The target is the fatty acid efflux pump transcriptional regulator FarR, from Lactobacillales.

Target sequence: MENSLDLRIQKTYEALINALLELLTEKTLDKLTVNELCEKARIRRPTFYKHFNDKYDFFNFTVKSLQEHYIAKVEEETDDKHPVRYFTTLFQTMLDAIDEYQKVLLPLQIDNTSFFIFETADEQLNQQLEKQLRHFYDMGYQLPTNVDFSLQVLLGAFRQANFWWLKNQKTVSKKNATDEMKKILQWFFGME

Starting binder sequence: MTLAEKIEKIAENNVEFYEQDVKRTKERKGEVTPEDRAELLAKALKNMGYLLQFLEAYEINKQ

Predicted starting complex, target first:
């Protein structure tokens, strides 16, 4: 259980995040002001600047926070010792996030900085993939080759498969793409 | 906005984020080494590559 200070800070972050996500459906990040954000969140500007340097710093924090939320849901849903299930669920979650981004934010943000902020969140996802791959390796699961190279193959496969689905989404469903990745993961972990 | 103008805008914004990353690194470490600058620049270039893939997918799918 969080203490009262931690809970108050968490409520401040949640209010700011909700305000940002709503405003981004109406205007681009570069046209959004800290004043506007704070007014919508009912947070005073000094409180915002106590935690964040500018709106871009806060946007990066927001992306990281949403990513942590998705990762927590994956772990809650899989709560088991099956690497294929874990990474399949993670891949499906990545597709859902990208699908939501393109349908909700991308039409308004196509010429804006928000694109590369999502790629910045890619670093956090890479760290989670590494953490979990090493975890399963330490538990005794076999990999196709040494863990460092196997990690690079997995990172590349996830990233490129996501963009492949994005380009082919008119003919390939998220479920179909996830099913194809599952086949790769079954091979990767030797679990046909 | 033309495709070229979209790419130019994305590149300008990417440079701004690179510069902010350098500033934050200096504030955190007291200095920015050549290795730090190389890492931050490589990150910016990788992010540009991702953004171009999103733009490509958008152009393909709007048809």
């Amino acid at each position: 259980m969080e203490n009262s200070l931690d809970l108050r800070i968490q409520k401040t972050y949640e209010a700011l995040i909700n305000a940002l996500l709503e405003l981004l459906t109406e205007k681009t990040l570069d046209k959004l002001t800290v004043n506007e954000l704070c007014e919508k969140a009912r947070i005073r500007r000094p409180t915002f600047y106590k935690h964040f340097n500018d709106k871009y710093d806060f946007f990066n924090f927001t992306v990281k926070s949403l990513q942590e939320h998705y990762i927590a849901k994956v772990e809650e849903e899989t709560d088991d010792k099956h690497p294929v299930r874990y990474f399949t669920t993670l891949f499906q979650t990545m597709l859902d996030a990208i699908d939501e981004y393109q349908k909700v934010l991308l039409p308004l943000q196509i010429d804006n900085t928000s694109f590369f902020i999502f790629e910045t969140a890619d670093e956090q996802l890479n760290q989670q993939l590494e953490k979990q791959l090493r975890h399963f390796y330490d538990m005794g699961y076999q990999l196709p080759t040494n863990v460092d190279f196997s990690l690079q193959v997995l990172l590349g496969a996830f990233r490129q498969a996501n963009f492949w689905w994005l380009k082919n989404q008119k003919t390939v469903s998220k479920k179909n793409a996830t099913d194809e990745m599952k086949k790769i993961l079954q091979w990767f972990f030797g679990m046909e | 906005m033309t495709l070229a103008e979209k790419i130019e805008k994305i590149a300008e914004n990417n440079v701004e984020f690179y510069e902010q990353d350098v500033k934050r690194t200096k504030e955190r470490k007291g200095e920015v080494t050549p290795e730090d600058r190389a890492e931050l620049l490589a990150k910016a270039l990788k992010n540009m590559g991702y953004l171009l893939q999103f733009l490509e997918a958008y152009e393909i799918n709007k048809q």

All structures and binding outcomes here are computed predictions, untested by experiment.

## Step 1: K43G

K43G removes a side chain on the binder's second helix that makes no steady contact with the target. The prediction is that this is probably a neutral change. Glycine makes no lasting contact either, so there appears to be little to lose, and the starting design remains the running best.

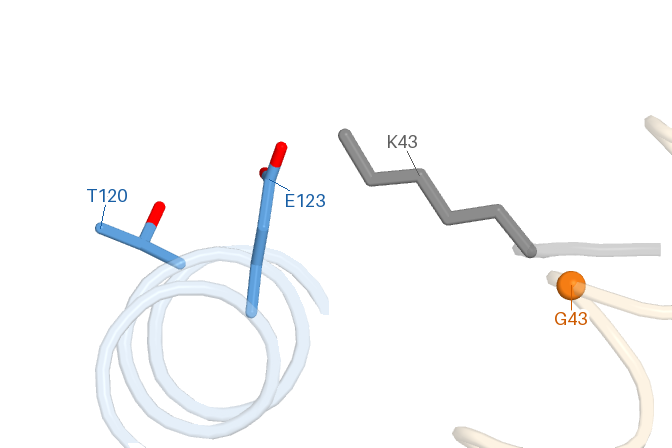
K43G near target T120 and E123, with the old side chain in gray, the new in orange and target residues in blue. Only one of the repeated predictions is pictured each time, with dashes for its possible hydrogen bonds; the text counts only contacts that most of the models share.

## Step 2: I10V

I10V shortens a first-helix residue that grazes target I110 and F115. For this variant, predicted affinity relative to the running best stays level. Valine rests against target I110, suggesting that either branched side chain serves here. The edit is not kept.

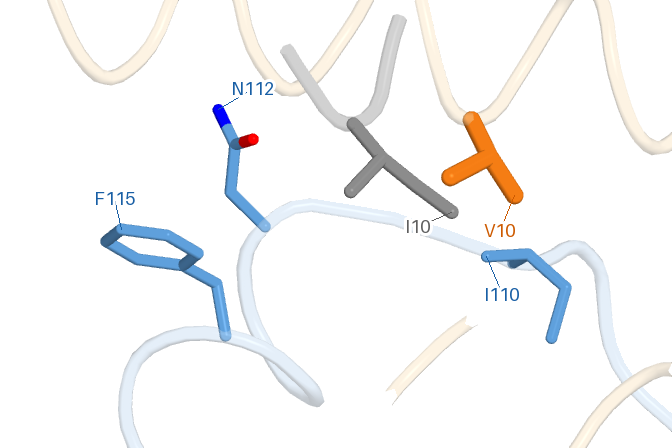
I10V with target I110, N112 and F115.

## Step 3: K43R and L51R

K43R replaces the unengaged lysine, while L51R puts a charge where leucine lies against target F115. Predicted affinity after both edits stands level with that of the running best. Binder R43 forms a salt bridge with target E119, and R51 keeps the F115 contact while hydrogen bonding to the backbone of target D111. The cost of taking these charges out of water may offset the new bonds. Neither edit is kept.

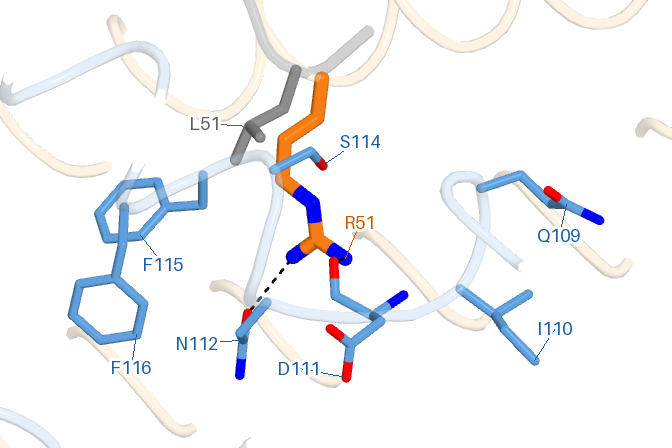
L51R with target I110, D111, S114 and F115.

## Step 4: L51F

L51F exchanges the same leucine, beside target F115, for an aromatic ring. The modelled effect on binding is probably neutral. The ring reaches target I110 and S114 as well as F115, but the wider contact brings no evident benefit, and leucine stays.

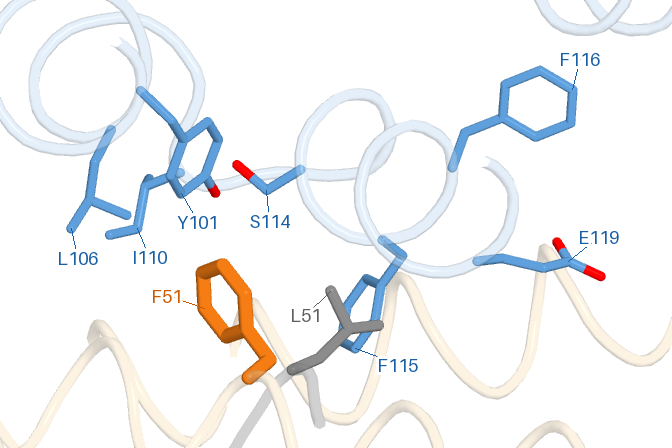
L51F with target I110, S114 and F115.

## Step 5: E56G and I60L

On the second helix, E56G removes a salt bridge to target K167, and I60L reshapes a residue that brushes target K167 and K170. For this variant, predicted affinity relative to the running best falls. It cannot be placed reliably on the target, and both edits are dropped. The lost charge pair and glycine's tendency to loosen helices are plausible causes, though I60L may contribute.

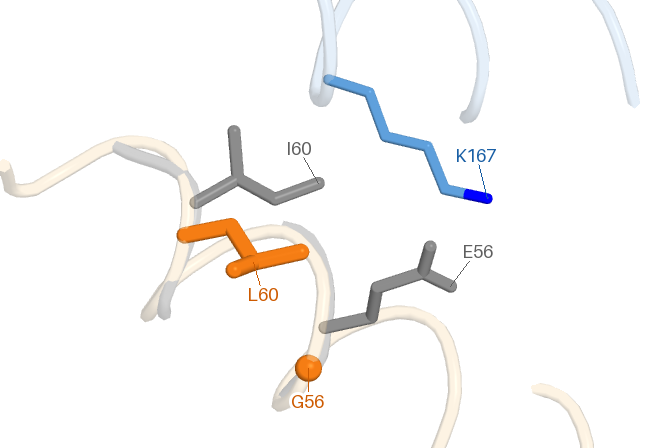
E56G and I60L near target K167, with the variant laid onto the earlier design's pose.

## Step 6: F54R

F54R replaces a second-helix ring nestled against target Y101, F163 and L166. Predicted affinity after the edit stands below that of the running best. No dependable binding geometry emerges, probably because a charged group is poorly suited to this largely nonpolar patch. Phenylalanine stays.

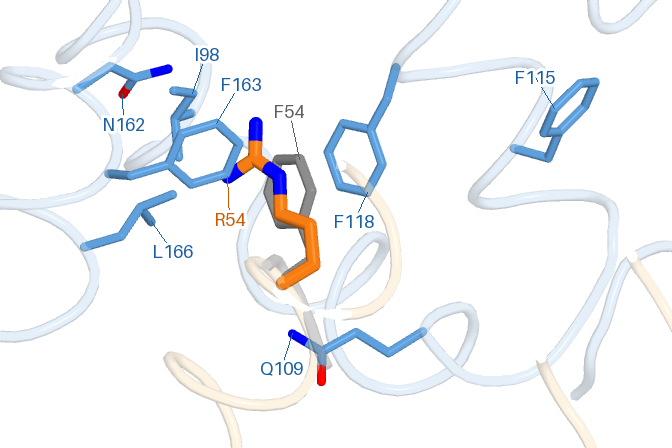
F54R with target I98, F118, F163 and L166.

## Step 7: K9G and F54M

K9G removes a first-helix side chain with no steady partner, and F54M puts a flexible chain in place of the ring against target Y101, F163 and L166. The pair is predicted to be roughly neutral, although the variant's placement is uncertain. Methionine may preserve the nonpolar character that arginine lacks, but there are no reliable contacts to confirm this. Neither edit is kept.

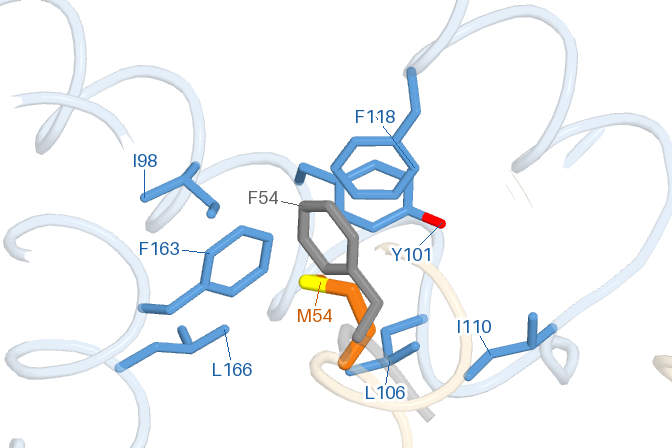
F54M with target Y101, F118, F163 and L166.

## Step 8: N61W

N61W alters a residue near the binder's C terminus that hydrogen bonds to the backbone of target L166, touches Q169 and bonds through its own backbone to K170. For this variant, expected affinity relative to the running best falls. Its position on the target is unresolved, and the edit is dropped. Tryptophan may be too bulky for this spot, where a target helix gives way to a loop.

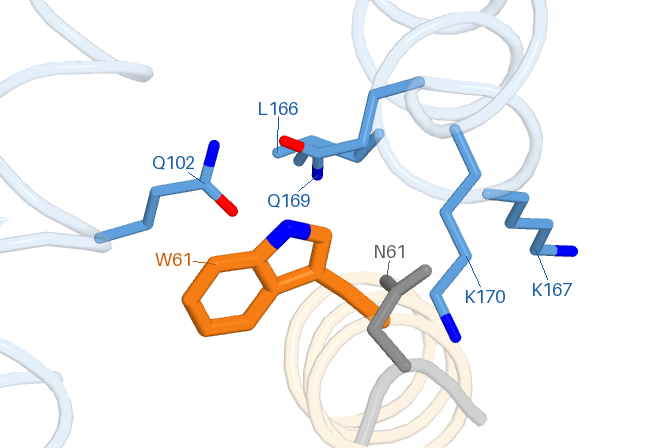
N61W with target L166, Q169 and K170.

## Step 9: N47F

N47F places a ring on the second helix where asparagine only skims target E119. The prediction is that this is probably a better binder. Binder F47 lies against target F115, F118, E119 and D122, while binder Y58 loses its contact with target L106. The ring likely buries aromatic surface that the small polar residue leaves uncovered. This variant becomes the running best.

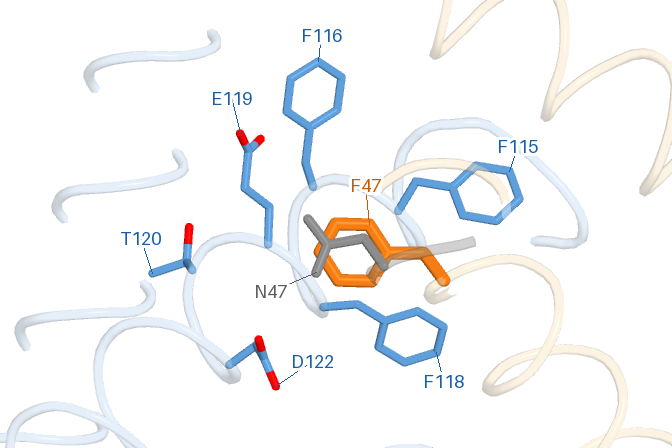
N47F with target F115, F118, E119 and D122.

## Step 10: D21L and E56A

D21L removes a first-helix negative charge close to the like-charged target E119, and E56A removes the salt bridge to target K167. Predicted affinity after these edits stands far below that of the running best. The variant has no trustworthy placement and is set aside. Both variants lacking binder E56 fare worse, which hints that its salt bridge matters, but neither isolates it.

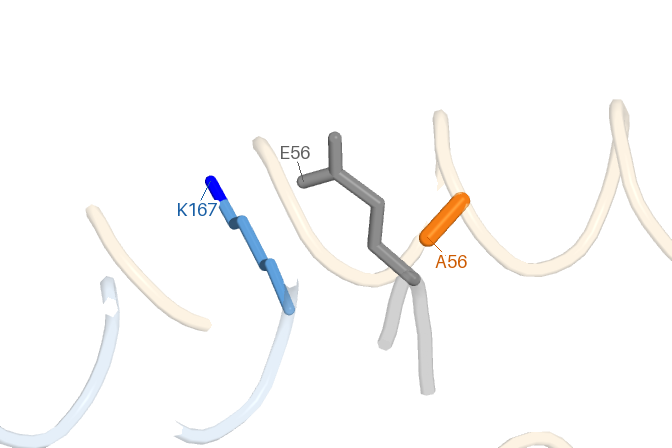
E56A near target K167, with the variant laid onto the earlier design's pose.

## Step 11: N13A

N13A trims a first-helix residue that hydrogen bonds to the backbone of target I110 and touches D111. For this variant, predicted affinity relative to the running best rises. Alanine sits against target D111 and N112, without the hydrogen bond, and binder I10 loses contact with target I110. A small, helix-favoring residue may fit more easily against this target loop. The edit is carried forward.

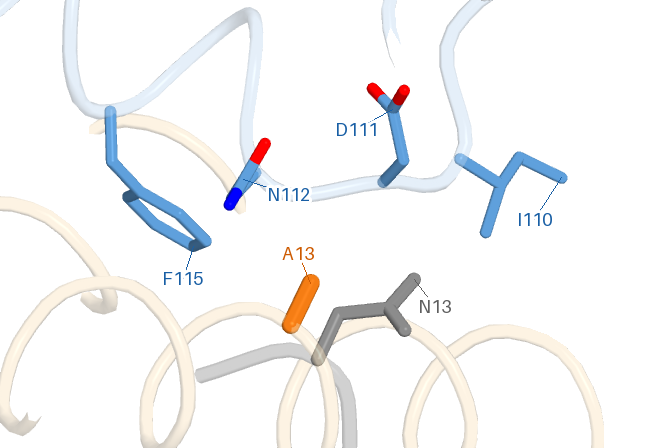
N13A with target I110, D111 and N112.

## Step 12: Q20W

Q20W enlarges a first-helix residue that leans on target F116. Computed affinity after the edit stands above that of the running best. Tryptophan keeps that contact, reaches target Y56 and hydrogen bonds to target D54. Its indole likely suits the site by offering both a broad face to the aromatic residues and an NH donor to the aspartate. Q20W joins the running best.

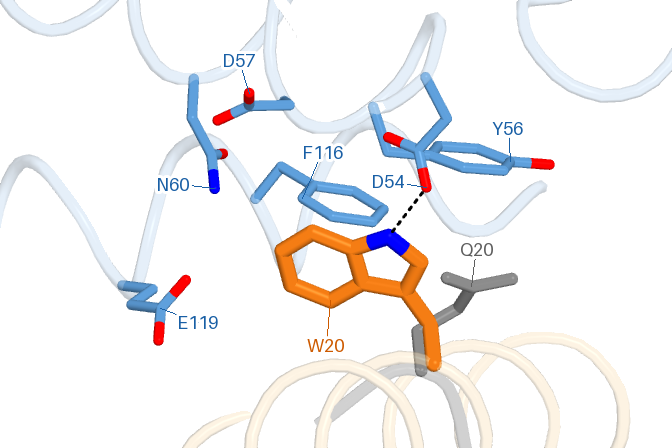
Q20W with target D54, Y56 and F116.

## Step 13: D21K

D21K reverses the binder charge that lies close to target E119. The result is predicted to be a far worse binder, with no reliable placement. Simple charge pairing suggests the opposite, and the contacts do not explain the loss. Since the variant containing D21L also drops sharply, aspartate may have a role within the binder, perhaps in positioning nearby basic residues. D21 stays.

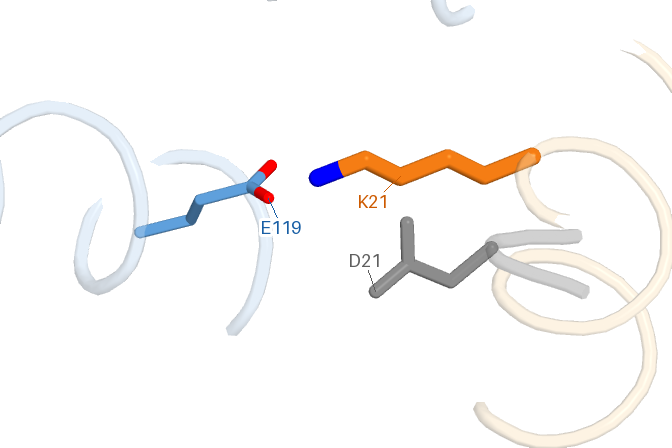
D21K near target E119, with the variant laid onto the earlier design's pose.

## Step 14: E27A and Y50F

E27A shortens a first-helix residue in marginal contact with target N53. Y50F removes the hydroxyl from a second-helix tyrosine that lies against target F118, R159 and F163 and hydrogen bonds to D122 and R159. For this variant, predicted affinity relative to the running best falls steeply. No clear bound arrangement emerges, and both edits are dropped. Loss of the hydroxyl's bonds is the likelier cause, although the edits are not tested separately.

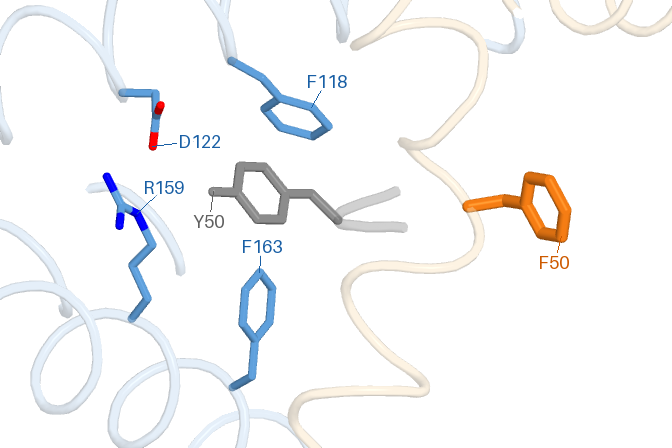
Y50F with target F118, D122, R159 and F163, with the variant laid onto the earlier design's pose.

## Step 15: R24K

R24K changes a first-helix residue that forms a salt bridge with target E119. Expected affinity after the edit stands level with that of the running best. Lysine gives up the bridge and only brushes target N53 and D54, suggesting that this charge pair contributes little. Arginine is retained.

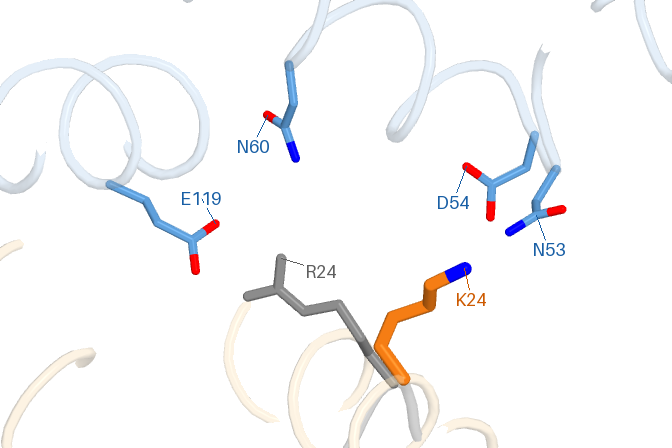
R24K with target N53, D54 and E119.

## Step 16: N61Q

N61Q lengthens the binder amide that bonds to the backbone of target L166 and touches Q169 and K170. By prediction, this is probably a neutral change. Glutamine keeps the packing but loses the position's hydrogen bonds, while the backbone of binder I60 gains one to target K170, possibly in compensation. The edit is not kept.

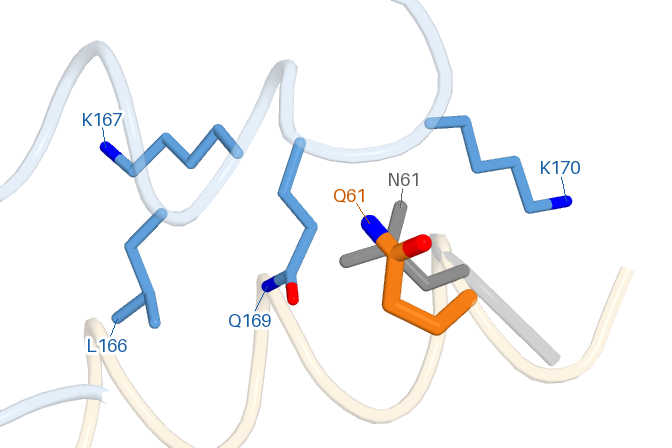
N61Q with target L166, Q169 and K170.

## Step 17: F17Y and N61L

F17Y adds a hydroxyl to a first-helix ring that touches target F115, F116 and E119. N61L replaces the amide beside target L166, Q169 and K170 with a nonpolar chain. For this variant, predicted affinity relative to the running best rises. Binder Y17 keeps the aromatic contacts and hydrogen bonds to target E119. Binder L61 rests on target Q169 and K170 without asparagine's bonds, and the binder's I60 backbone again bonds to K170. The new hydroxyl, leucine's preference for helices or both may account for the gain. The edits are carried forward together.

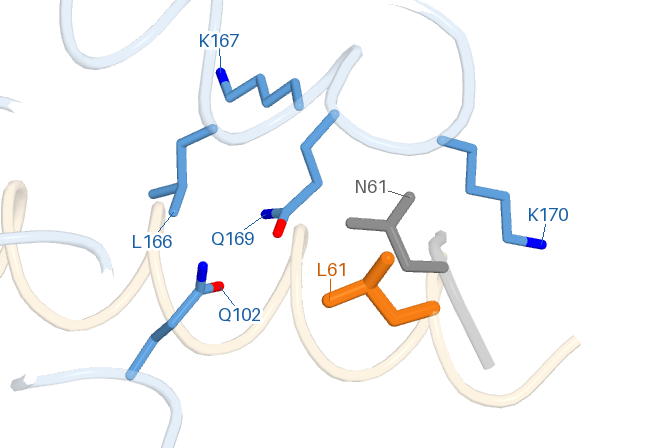
N61L with target L166, Q169 and K170.

## Step 18: E16F

E16F replaces a first-helix glutamate that hydrogen bonds to target N112 and lies near the like-charged target D30. Predicted affinity after the edit stands below that of the running best. The ring meets target Y56 and N112 but cannot make the hydrogen bond, and binder K6 and E56 lose their packing against target I110 and K167, respectively. These losses may outweigh any relief from repulsion. Glutamate stays.

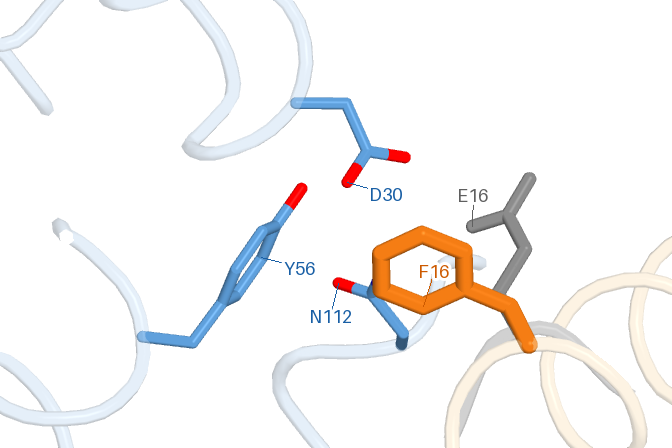
E16F with target D30, Y56 and N112.

## The final design and what FarR favors

The best design of the series carries N13A, F17Y, Q20W, N47F and N61L. It is predicted to bind far better than the start, and its interface is modelled with confidence.

Final binder sequence: MTLAEKIEKIAEANVEYYEWDVKRTKERKGEVTPEDRAELLAKALKFMGYLLQFLEAYEILKQ

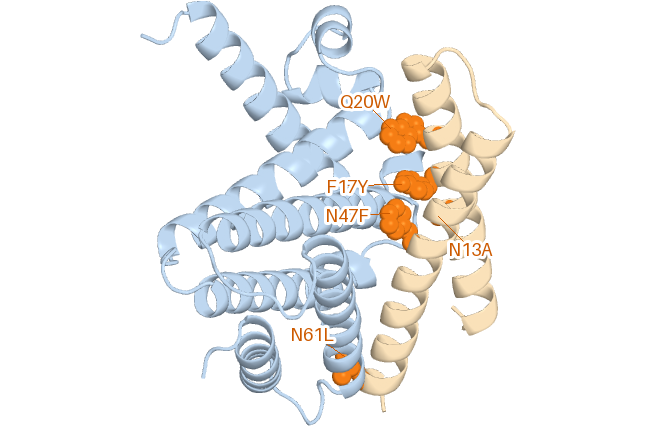
The whole final complex, with the target in pale blue, the binder in pale orange and the side chains that differ from the start as orange spheres.

The predictions favor a nonpolar core on the binder's second helix. Binder F47 and L51 cover target F115 and F118, while binder F54 fills the patch around target Y101, F163 and L166. Position 47 benefits from a ring, position 54 appears to need a nonpolar side chain, and position 51 is more tolerant. Binder Y50, bonded to target D122 and R159, and binder E56, paired with target K167, seem worth preserving, though the evidence comes from combined edits.

On the first helix, the predictions favor a small residue at 13 against the target loop and tryptophan at 20 beside target D54, Y56 and F116. Tyrosine at 17, bonded to target E119, is favored in combination with leucine at 61 on the other helix.

They disfavor arginine at binder position 54, tryptophan at 61, phenylalanine at 16 and especially lysine at 21. Binder E16 and D21 both lie near acidic target residues, yet the predictions favor keeping them, so a nearby like charge is not sufficient reason to replace a residue.